User: How does a binder cover exposed hydrophobic side chains when acidic residues lie all around them? That is the problem at this site on a BrnT family toxin from Pseudomonadota.

Target: MQFEWDPSKALINMEKHGIDFEDAIYVFAAPTLEFPDTRKDYGETRIIALGILDGRVLVVVYTDRADVRRIISARKANDHEQRTYHAALARRSPPDC

Starting nanobody: QVQLVESGGGVVQPGRSLRLSCAASGFTISSYTMGWYRQAPGKQRELVARIYEPPGFTNYADSVKGRFTISRDNSKNTMYLQMNSLKPEDTAVYYCAARRRFSRGGEYQYWGQGTQVTVSS

Model: It needs both nonpolar surface and complementary charge. The nanobody's CDR2 pairs with the backbone of target M1 and F3 and covers target I25, Y26, F28 and A29, while its R50, K65 and R99 form salt bridges with the acids. Numbering is sequential along each chain, not an antibody scheme. Every structure and binding effect here is computed rather than measured.

User: Suppose someone swaps Y52F, F57W and N59Y into the binder. Is that an upgrade?

Model: Y52 touches target E22, I25 and Y26, hydrogen-bonding to E22. F57 covers the hydrophobic patch of target M1, F3, I25, F28 and A29, and N59 bonds to the target's F3 backbone. The mutant is a predicted upgrade and becomes the incumbent, the design that replacements build on. Both hydrogen bonds go, but F52 keeps its neighbours, W57 also reaches target Y26, and Y59 lies against target E4 and W5. Broader nonpolar contact may be responsible, though this mutant cannot apportion credit.

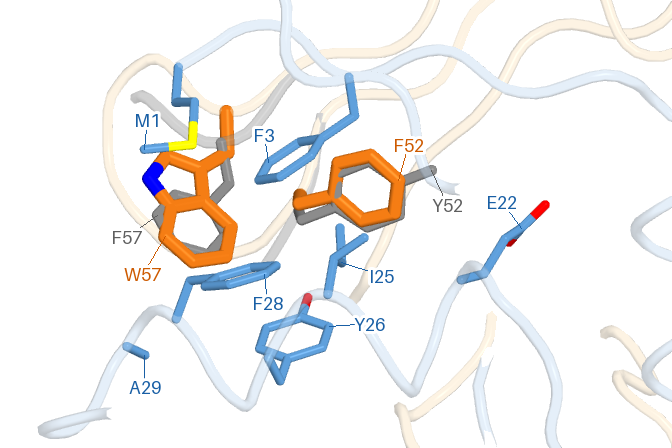
F57W and Y52F near target F3, E22, I25 and Y26, with old side chains gray, new ones orange and target residues blue. In every panel, a dashed line is a polar contact in that particular model; some don't hold up in repeat predictions, and the text doesn't count them.

User: Evaluate the effect of T33D on affinity.

Model: T33, in CDR1, only grazes target Y26. Predicted affinity increases, and D33 joins the incumbent. It rests against Y26 and hydrogen-bonds to it, probably because a carboxylate is a good acceptor for the tyrosine hydroxyl.

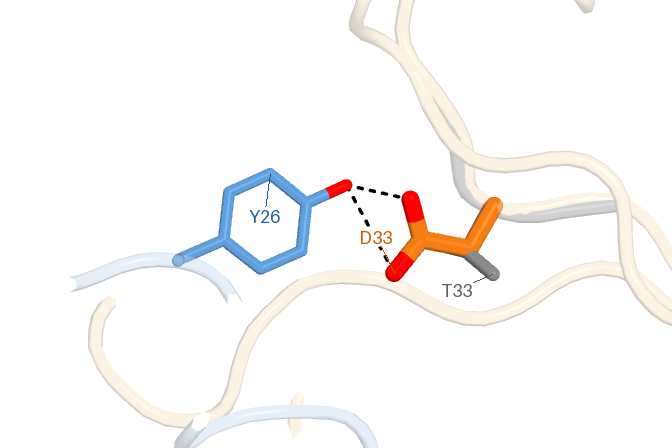
T33D beside target Y26.

User: If I introduce W57I, what happens to binding?

Model: W57 spans the target's hydrophobic patch. Predicted binding decreases sharply, so tryptophan stays. The mutant cannot be placed reliably on the target. Isoleucine is hydrophobic too, but presumably cannot cover what a broad, flat ring does.

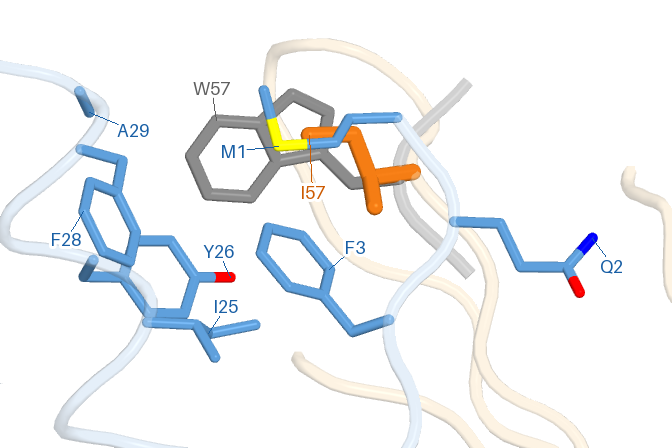
W57I laid onto the earlier design's pose, among target M1, F3, I25, F28 and A29.

User: What are E53F, T58L and F102N likely to do together?

Model: E53 has a backbone hydrogen bond to target Y26, T58 pairs with target M1 and F3, and F102 in CDR3 contacts target D23 and L53. They are predicted to diminish binding and are dropped. The backbone bonds at 53 and 58 survive, but N102 merely brushes target D54. Losing that ring's contacts may be the cost, though no replacement is isolated.

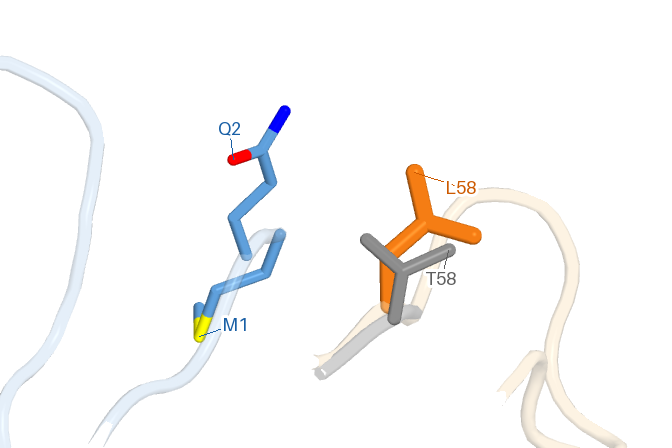
T58L beside target M1 and Q2.

User: Would E53I alone be an upgrade?

Model: E53 holds target Y26 through that backbone bond. Yes, a predicted upgrade, and I53 is carried forward. The bond is unchanged, so the contacts don't explain the gain.

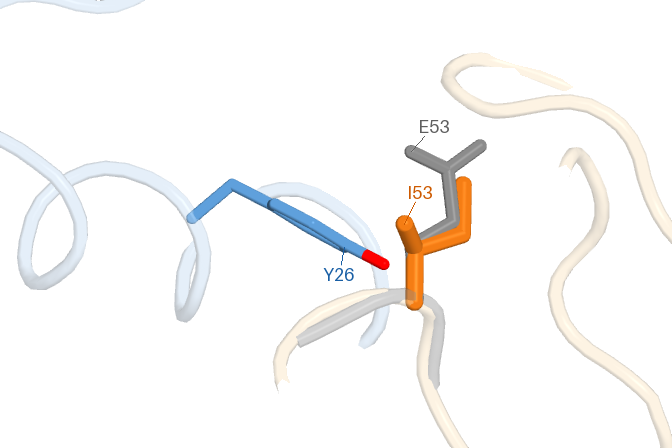
E53I beside target Y26.

User: Evaluate I53V.

Model: I53 has the same link to target Y26. Computed affinity decreases, and isoleucine stays. Valine keeps the bond, leaving the cause unclear, but the difference suggests that more matters here than removing a negative charge.

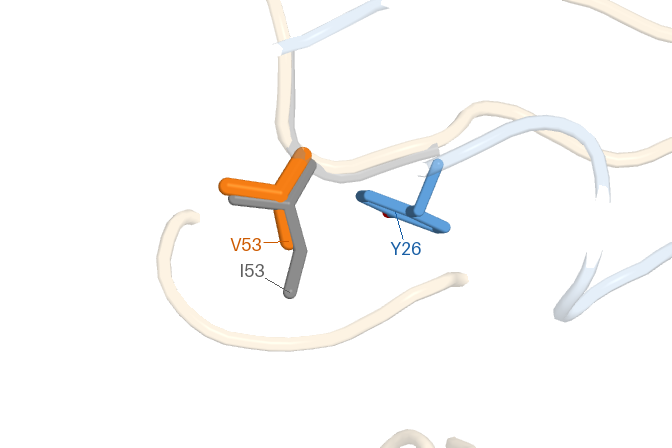
I53V next to target Y26.

User: Say I introduce Y59N. What happens?

Model: Y59, in CDR2, lies against target E4 and W5. Predicted binding stays about level, and the incumbent keeps tyrosine. Asparagine still touches W5 and regains its bond to the target's F3 backbone, which plausibly offsets the missing ring.

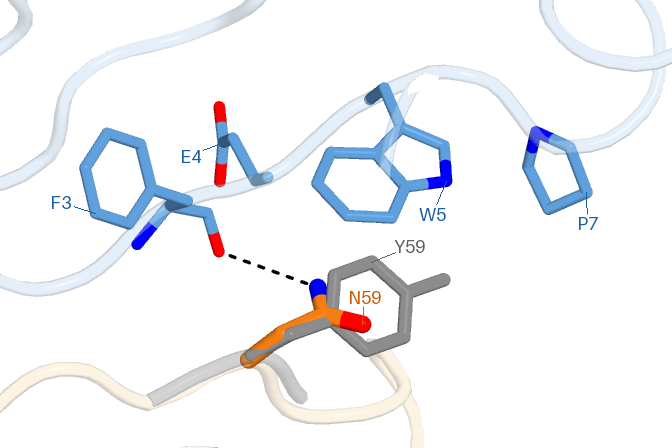
Y59N with target F3, E4, W5 and P7.

User: What's F52H likely to do?

Model: F52, also in CDR2, sits against target E22, I25 and Y26. The replacement is expected to diminish binding greatly and is rejected. No dependable bound arrangement emerges. Histidine's smaller, more polar ring is probably a poor partner for I25 and Y26.

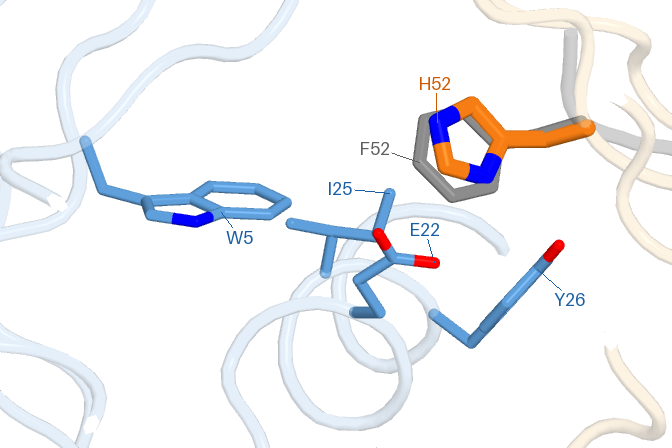
F52H among target W5, E22, I25 and Y26.

User: Suppose W57I goes in now that I53 is present. Is it an upgrade?

Model: W57 still covers target M1, F3, I25, F28 and A29. No, it is again a large predicted downgrade, without a trustworthy placement, and the incumbent stands. The apparent need for a broad ring holds with either residue at 53.

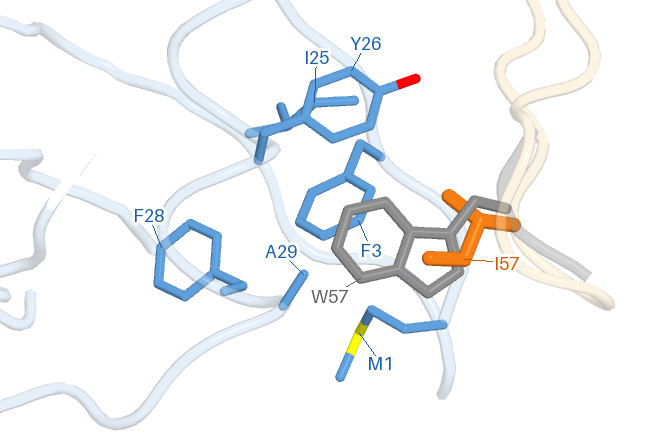
W57I facing target M1, F3, I25, F28 and A29.

User: Evaluate the effect of Y59L.

Model: Y59 leans on target E4 and W5. Modelled affinity decreases, so leucine is not kept. It touches both and adds target F3, but offers neither a flat ring nor asparagine's hydrogen bond, which may be why.

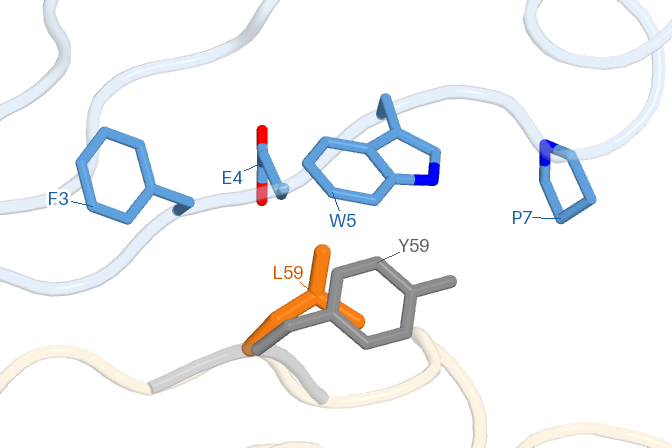
Y59L near target F3, E4, W5 and P7.

User: What happens if I introduce Y59F, S103Y and R104Y?

Model: Y59 meets target E4 and W5, while S103 and R104 in CDR3 have no lasting contact. Predicted binding hardly moves, and the incumbent remains. F59 keeps the same neighbours, and the new tyrosines only skim target D23. The hydroxyl at 59 looks dispensable, although opposing effects could be cancelling.

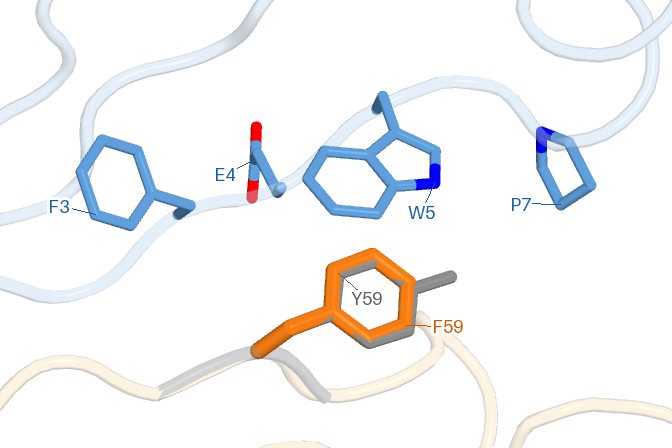
Y59F beside target F3, E4, W5 and P7.

User: What's W57F likely to do?

Model: W57 lies across the hydrophobic patch around target F3 and I25. The prediction is diminished binding, so W57 stays. Phenylalanine reaches the same residues, but its smaller ring probably covers them less fully. The loss is milder than with isoleucine, consistent with a preference for aromatic area.

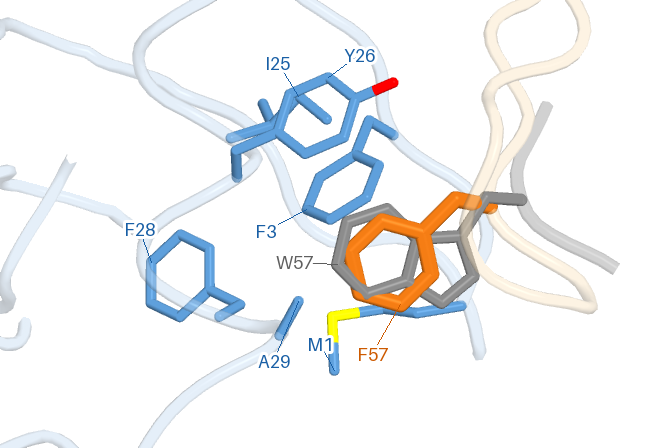
W57F among target M1, F3, I25, F28 and A29.

User: Would swapping in Y59T be an upgrade?

Model: Y59 rests on target E4 and W5. No, a predicted downgrade, and it is discarded. Threonine touches target F3 and W5 but loses E4. Like leucine, it has no ring and makes no bond to the F3 backbone, suggesting that this position needs one or the other.

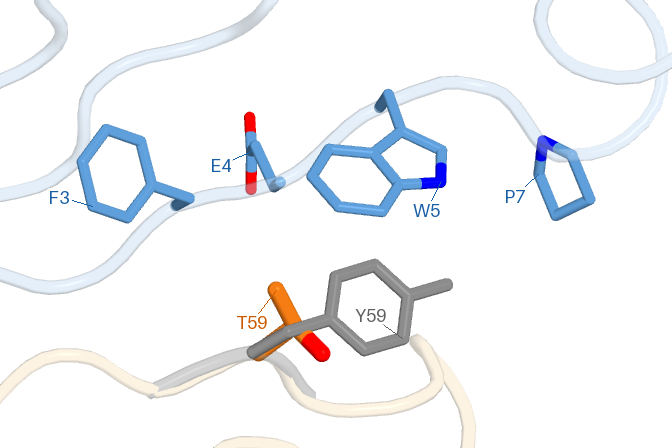
Y59T with target F3, E4, W5 and P7.

User: Evaluate R50K, W57S and R99K together.

Model: R50 forms a salt bridge with target E22, R99 with target D20, E22 and D23, and W57 covers the hydrophobic patch. Predicted affinity decreases steeply, and none is kept. There is no reliable complex to inspect. Serine probably leaves the patch bare, and lysine keeps the charge without arginine's spread of hydrogen-bond donors, but their shares cannot be separated.

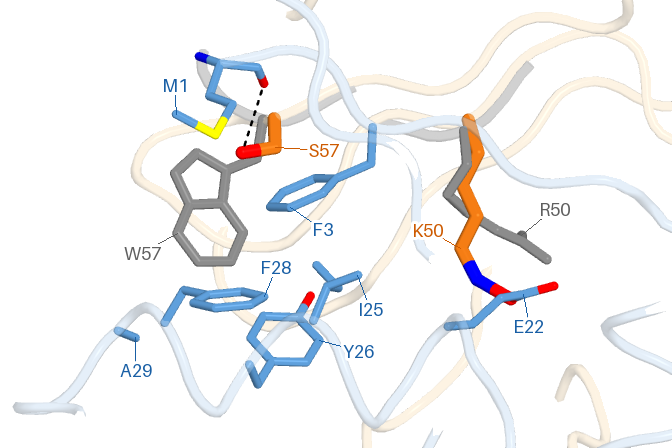
W57S and R50K near target M1, F3, E22, I25 and F28.

User: If I introduce I53E, W57F and Y59N, what happens?

Model: I53 bonds to target Y26, W57 occupies the patch, and Y59 contacts target E4 and W5. Computed binding decreases, leaving the incumbent in place. E53 keeps the backbone bond, F57 stays on the patch, N59 bonds to target F3, and binder D33 now sits near the like-charged target D23. The single mutants point to 53 and 57 as the likelier causes.

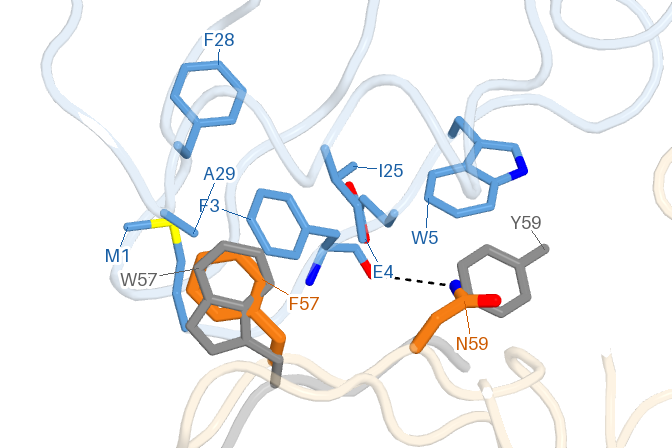
W57F and Y59N with target M1, F3, E4, W5 and I25.

User: What are D33W, I53E and R101Y likely to do?

Model: D33, I53 and R101 all contact target Y26, and R101 also forms a salt bridge with target D54. They are predicted to diminish binding severely and are rejected. The mutant has no convincing placement. Tryptophan may crowd Y26, tyrosine cannot make the salt bridge, and I53E reverses an earlier gain, so any could contribute.

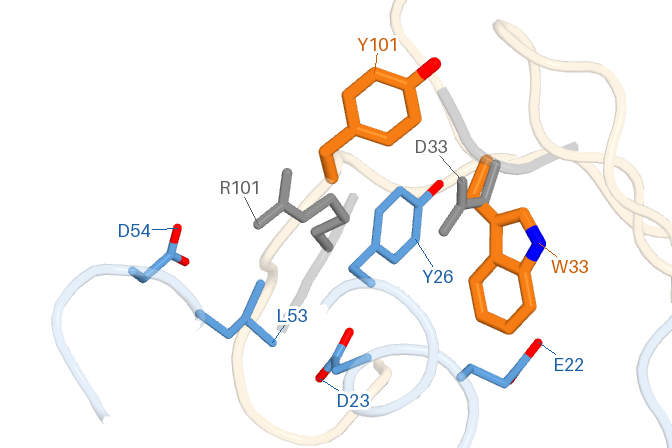
D33W and R101Y laid onto the earlier design's pose, near target D23, Y26 and D54.

User: Which design is best overall?

Model: The incumbent carrying T33D, Y52F, E53I, F57W and N59Y, which is predicted to bind far better than the start, with a confidently modelled interface.

Final nanobody: QVQLVESGGGVVQPGRSLRLSCAASGFTISSYDMGWYRQAPGKQRELVARIFIPPGWTYYADSVKGRFTISRDNSKNTMYLQMNSLKPEDTAVYYCAARRRFSRGGEYQYWGQGTQVTVSS

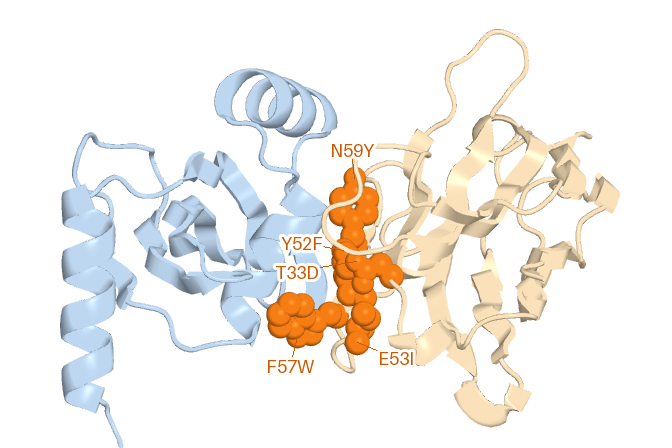
The whole final complex, target pale blue and binder pale orange, with side chains that differ from the start as orange spheres.

User: What does this target want from a binder?

Model: The predictions favor an aromatic core in CDR2, with tryptophan at 57 over the hydrophobic patch and phenylalanine at 52 against target I25 and Y26. They favor aspartate at 33 to hydrogen-bond with Y26, isoleucine over valine or glutamate at 53, and an aromatic ring or asparagine at 59.

Around that core, binder G56 and T58 pair with the target's backbone, F102 covers target L53, and R50, K65, R99 and R101 meet the acids, though none of these is tested alone. The predictions argue against smaller side chains at 57, histidine at 52, and leucine or threonine at 59.